How does an antibody grip a surface where positive charges crowd around small hydrophobic patches? Lysine and arginine offer salt bridges, but they are flexible and costly to strip of water, while the leucines and tyrosine among them call for close nonpolar packing. This is the problem posed by our target, an archaeal protein containing a bacterial Pleckstrin homology domain.

The target sequence is: MDMGFFSKNDIRMEEDAFIFKSKYFSYEIPYTDIKDVKLRDDIDLGRMITGTSGALSHYGNFKNDDYGSYDVIFHVTAKLLIVLEFGEEKHVVFNMGNVESTKDFYKKLKGKARLL

The starting antibody Fv is: VH: EVQLQESGPSLVKPSQTLSLTCSVTGDSITIDQVSWIRKFPGNKLEYMGYINRGGTTNYHPSLKSRISITRDTSKNQYYLQLNSVTTEDTATYYCASDVREVWGAGTTVTVSS VL: DIVLTQSPATLSVTPGDSVSLSCRASQSVIIELHWYQQKSHESPRLLIKYSDTLASGIPSRFSGSGSGTDFTLSINSVETEDFGMYFCQQAKSNPVTFGGGTKLEIK

All structures here, and every rise or fall in binding, come from computation, and no measurement has confirmed them. H: and L: mark the antibody's heavy and light chains, numbered sequentially rather than by an antibody scheme, and target residues have no prefix. Each mutant is made from, and compared with, the best design so far, the incumbent.

At the outset, the heavy chain meets the target's C-terminal tail, around R114 and L116. The light chain covers the strand residue L39 and a helix bearing K103, Y106 and K107.

We begin with L:E32→K, in CDR-L1, and predicted binding is far weaker. The glutamate packs against Y106 and hydrogen-bonds to it, whereas the mutant has no reliable pose. Lysine cannot accept a hydrogen bond and brings positive charge to a lysine-rich surface, and either could account for the loss.

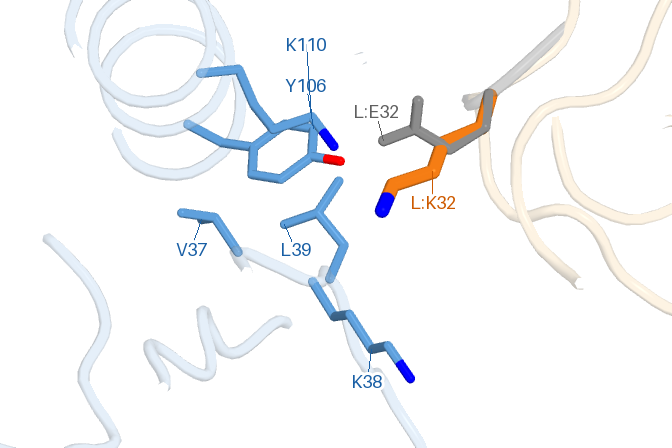
L:E32→K, laid onto the earlier pose near L39, Y106 and K110, with the old side chain gray, the new one orange and target residues blue. Only one of the repeated predictions is pictured each time, with dashes for its possible hydrogen bonds; the text follows the consensus of the predictions, so the two can differ.

The CDR-H1 pair H:D32→M/H:Q33→L comes out ahead in the prediction. Methionine gives up the aspartate's salt bridge and only grazes R114, but H:D98 takes over that bridge, leaving L116. Leucine packs against L115 where glutamine had no steady contact, and H:Y47 and H:Y50 settle onto L116. The tail plausibly gains nonpolar cover while keeping a charge partner, though we cannot divide the credit between the changes. This mutant becomes the incumbent.

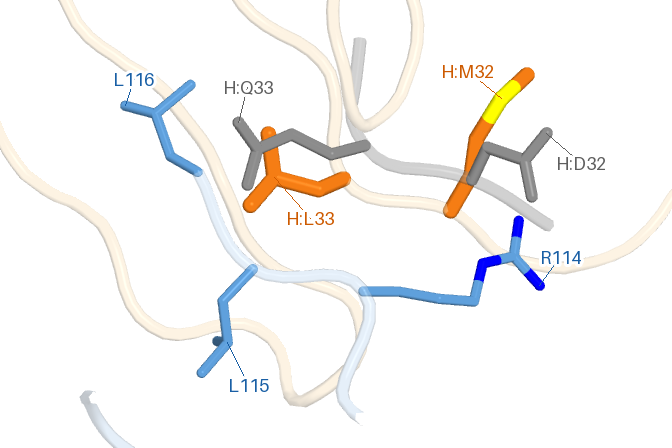
H:D32→M/H:Q33→L beside R114, L115 and L116.

With H:D98→N/H:R100→L, in CDR-H3, computed binding goes down. Asparagine has roughly the shape of aspartate without its charge, and it loses both the bridge and the packing with R114, merely brushing L116. H:R100 had rested against L116, but its replacement finds no lasting contact. Either loss could matter.

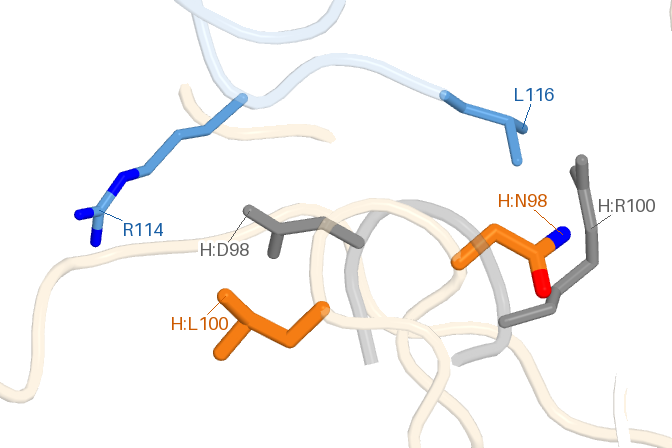
H:D98→N/H:R100→L near R114 and L116, with the old binder laid onto the new pose.

Shortening a side chain by one methylene, L:E32→D, is predicted to boost binding. Aspartate packs on Y106 and hydrogen-bonds to it just as glutamate does, so the contacts do not explain the gain. Perhaps the shorter chain gives up less freedom on binding. The change joins the incumbent.

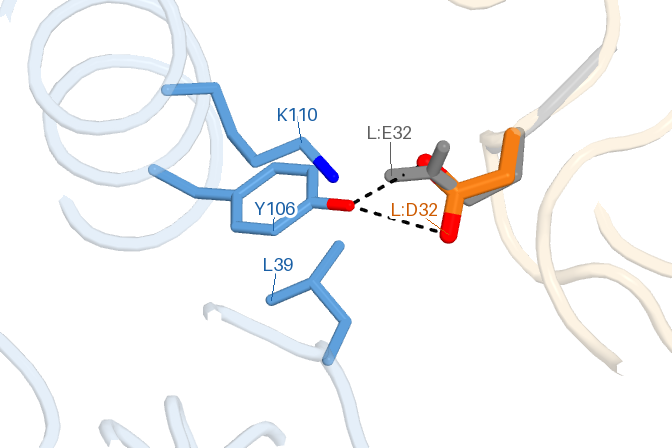
L:E32→D beside L39, Y106 and K110.

Next, H:L33→I/H:G54→R/L:I31→Y/L:N94→L is predicted to bind much worse. In the incumbent, H:L33 now lies against L116, and L:I31 spans L39, K103 and K107, while H:G54 and L:N94 have no steady contacts. Altered branching or added bulk might disturb the packing, but the mutant yields no dependable pose and we cannot single out a cause.

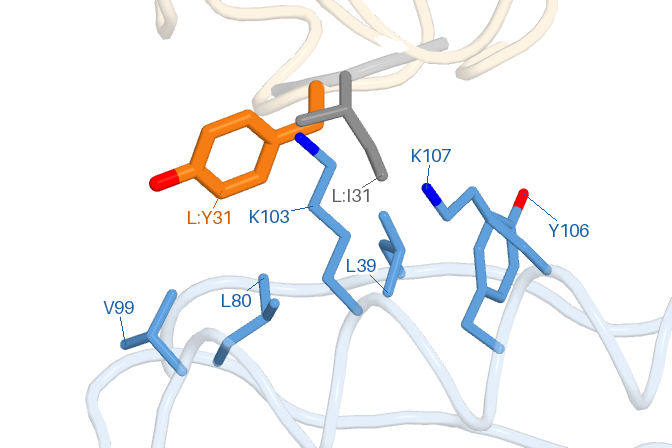
L:I31→Y, one of this mutant's changes, near L39, K103 and K107.

Taken alone, L:I31→Y makes predicted binding weaker. Isoleucine fits against L39 and the helix lysines K103 and K107, whose side chains are hydrocarbon up to the amino group. Tyrosine retains only K103. In this setting, the rigid ring seems a poorer fit between strand and helix.

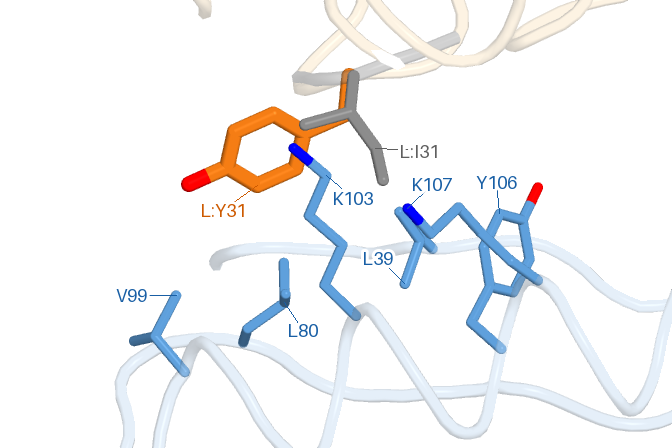
L:I31→Y with L39, L80, K103 and K107.

For H:D98→L/L:I30→V/L:I31→V/L:D32→E, computed binding drops sharply, and no trustworthy pose emerges. Leucine cannot supply the salt bridge to R114. The valines trim side chains that pack on and around L39, with L:I30 also reaching R40, D41 and L80. Glutamate undoes an earlier gain. Several modest losses may be adding up.

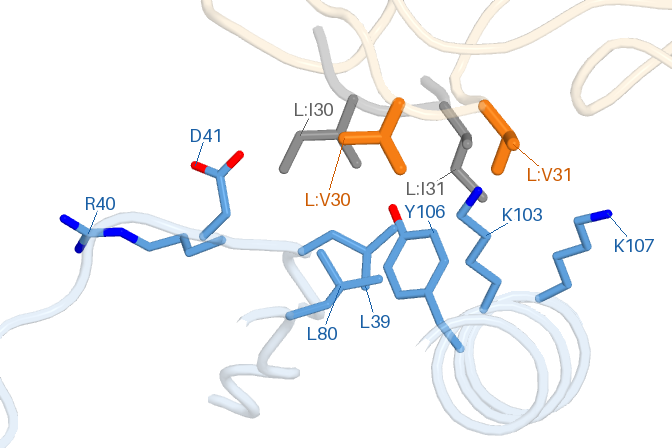
L:I30→V/L:I31→V near L39, R40, L80 and K103.

The combination H:G54→R/L:I31→Y comes out behind in the prediction. Where glycine offered nothing steady in CDR-H2, arginine hydrogen-bonds to the backbone of T32, D33 and I34 and packs on D33 and K35. Tyrosine touches L39, L80 and K103, and L:D52 gains a bridge to K103. However, position L:31 loses K107, L:I30 loses L80, and H:R53 stops packing on R114. New contacts do not guarantee a net gain.

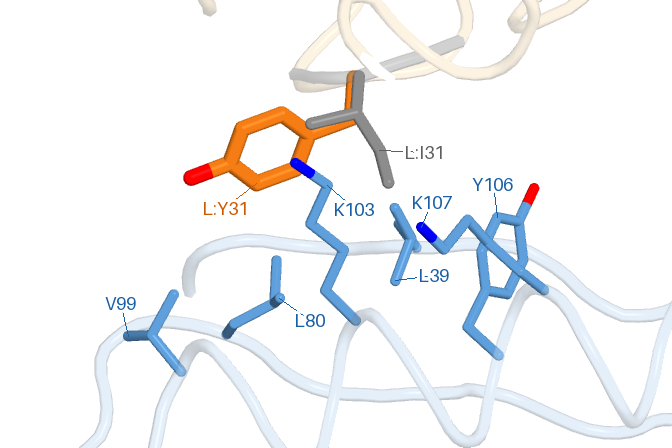
L:I31→Y, the light-chain change of the pair, among L39, L80, K103 and K107.

H:R53→K/L:Y50→E is predicted to diminish binding. Lysine preserves the hydrogen bond to the A113 backbone but not the packing on R114, and H:T30 loses its hydrogen bond to R114. In CDR-L2, glutamate keeps K107 and bridges to K110 but abandons Y106. An exposed salt bridge may be poor payment for aromatic packing, although the heavy-chain change could also be responsible.

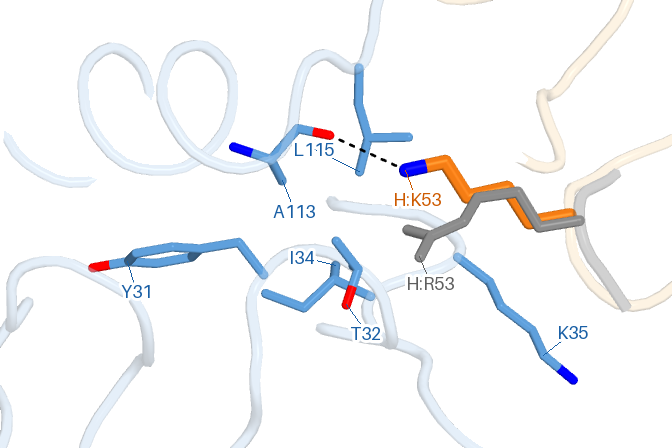
H:R53→K near T32, K35 and A113, with the old binder laid onto the new pose.

With L:Y50→F, predicted binding is essentially unchanged. Phenylalanine still packs on Y106 and K107 and also touches K110, which suggests that the hydroxyl is dispensable as long as the ring remains. The incumbent keeps its tyrosine.

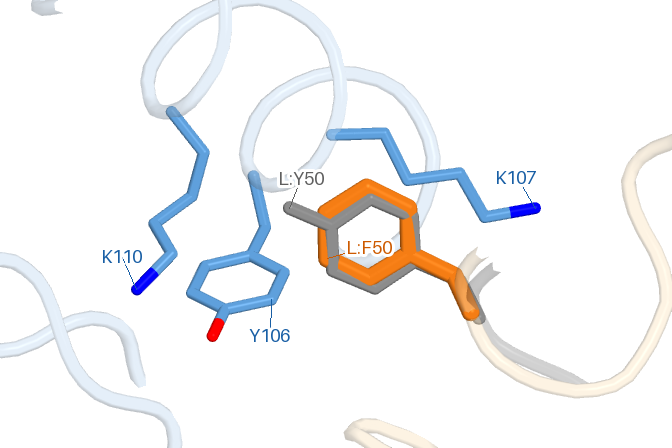
L:Y50→F against Y106, K107 and K110.

The mutant H:D98→E/L:I31→Y/L:S51→A/L:K92→H falls far behind in the prediction. Glutamate keeps the charge yet loses R114 and only skims L115, hinting that reach matters at H:98. Tyrosine again trades K107 for L80, and L:D52 bridges to K103, while L:I30 leaves L80 and H:Y47 leaves L116. Position L:51 still has no steady contact, and histidine in CDR-L3 grazes K38 and L39 as lysine did. The lost R114 bridge is a reasonable suspect, but it is not tested alone.

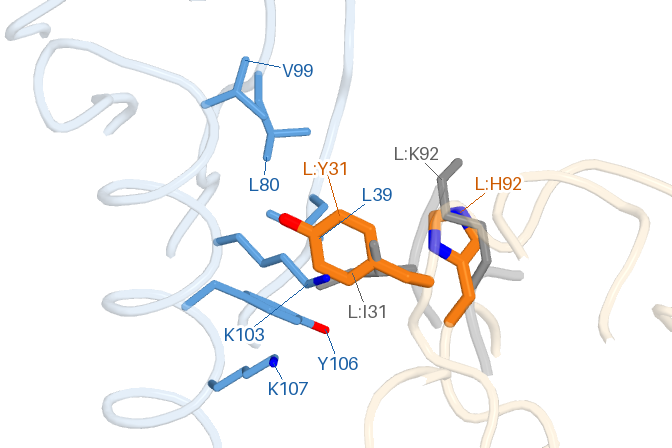
L:I31→Y/L:K92→H near L39, L80 and K103.

Predicted binding is also much weaker for H:D98→E/L:I31→W/L:Y50→V/L:K92→Y, which cannot be placed on the target with confidence. It lengthens the acid that pairs with R114, puts bulky rings at two positions beside L39, and removes the ring that covers Y106 and K107. Crowding in one place and a gap in another are plausible explanations.

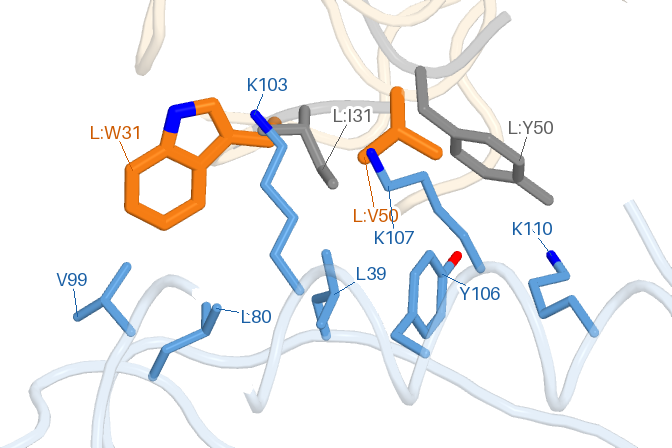
L:I31→W/L:Y50→V near L39, K103, Y106 and K107.

With H:T30→S/H:I31→T/L:Y50→H/L:D52→I, computed binding goes down. Serine loses the hydrogen bond to R114, though the new threonine makes one through its backbone where isoleucine had only a glancing contact. Histidine holds K107 but not Y106, and isoleucine at L:52 forfeits the salt bridge to K107. The pose shifts: L116 passes from H:Y47 and H:Y50 to L:H34 and L:K49, and H:R53 stops packing on R114. A looser hold on the helix may contribute.

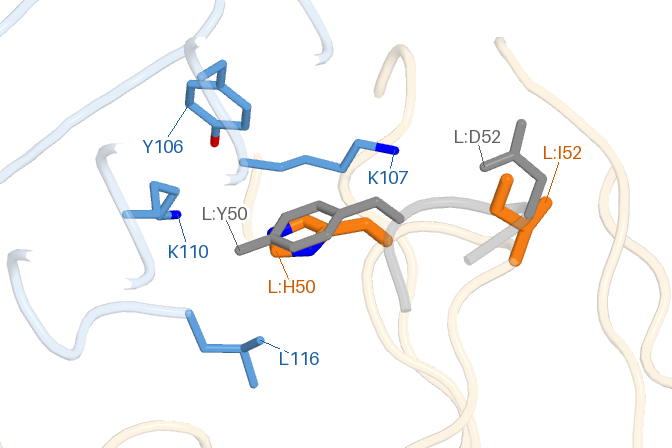
L:Y50→H/L:D52→I with Y106, K107, K110 and L116.

L:I31→V/L:D32→L/L:Y50→F/L:A91→S is predicted to diminish binding severely and gives no credible pose. Phenylalanine is tolerated alone, and L:A91 only brushes K38. Suspicion therefore falls mainly on leucine, which cannot hydrogen-bond to Y106, and on the smaller valine between L39 and the helix.

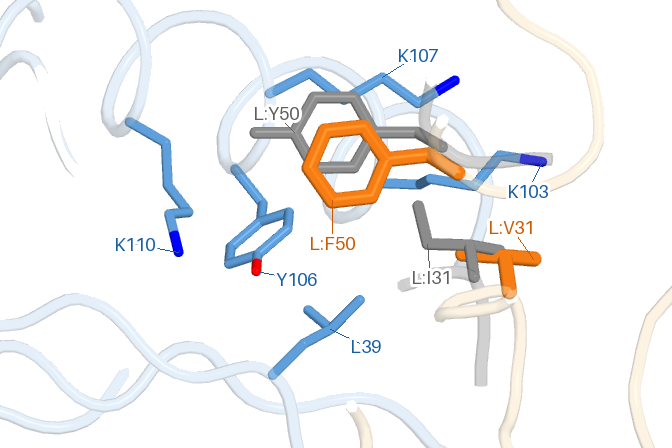
L:I31→V/L:Y50→F near L39, Y106 and K107.

For H:G54→R/H:V99→Q/L:I31→Y/L:K92→R, predicted binding is stronger. H:R54 hydrogen-bonds to the T32 backbone and packs on K35. H:Q99 lightly touches K110, G111, L115 and L116, where valine had no steady contact. L:Y31 leaves K107 but spreads over L39, L80, V99 and K103, and L:R92 turns lysine's faint contact into a hydrogen bond to the L39 backbone. L:D52 bridges to K103. Around R114, a bridge from H:D27 and packing from H:I31 replace contacts from H:T30 and H:R53, while H:Y47 leaves L116.

Recall that H:G54→R/L:I31→Y comes out behind on this same incumbent. Adding H:V99→Q/L:K92→R reverses that result, though we cannot say which of the two matters more. All four changes are kept.

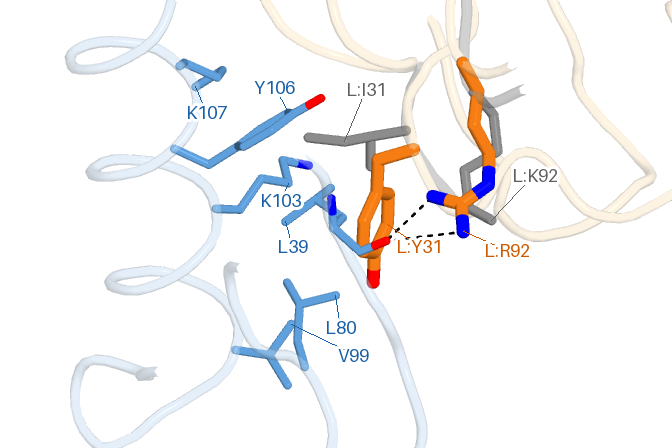
L:I31→Y/L:K92→R with L39, L80, V99 and K103.

This mutant is the best design overall, and it is predicted to bind far better than the start, with a confidently modelled interface. It carries H:D32→M/H:Q33→L/H:G54→R/H:V99→Q/L:I31→Y/L:E32→D/L:K92→R.

Its sequence is: VH: EVQLQESGPSLVKPSQTLSLTCSVTGDSITIMLVSWIRKFPGNKLEYMGYINRRGTTNYHPSLKSRISITRDTSKNQYYLQLNSVTTEDTATYYCASDQREVWGAGTTVTVSS VL: DIVLTQSPATLSVTPGDSVSLSCRASQSVIYDLHWYQQKSHESPRLLIKYSDTLASGIPSRFSGSGSGTDFTLSINSVETEDFGMYFCQQARSNPVTFGGGTKLEIK

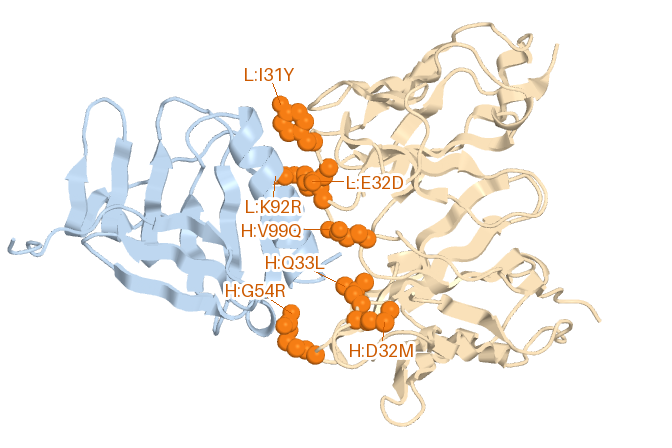
The whole final complex, with the target pale blue, the binder pale orange and side chains that differ from the start as orange spheres.

What does this target want from a binder? At the tail, the predictions favor aspartate at H:98 to pair with R114, supported by H:D27, and packing around L116 from H:L33, H:Y50, H:R100 and L:A91. On the helix, they favor a short acid at L:32 for Y106, tyrosine or phenylalanine at L:50, an acid at L:52 for a nearby lysine, and a hydrogen bond from L:T53 to K107. Around L39, they favor hydrophobic side chains at L:30 and L:31, with tyrosine at L:31 coming out ahead only alongside H:R54, H:Q99 and L:R92. Despite the site's positive charge, the best design places arginines at H:53, H:54 and L:92, where they bond to the target's backbone.

The clearest things to avoid are lysine at L:32 and tyrosine introduced alone at L:31. On the less direct evidence of combined changes, the predictions also discourage replacing H:D98, shrinking the CDR-L1 isoleucines, or giving up the contacts that L:32 and L:50 make with Y106.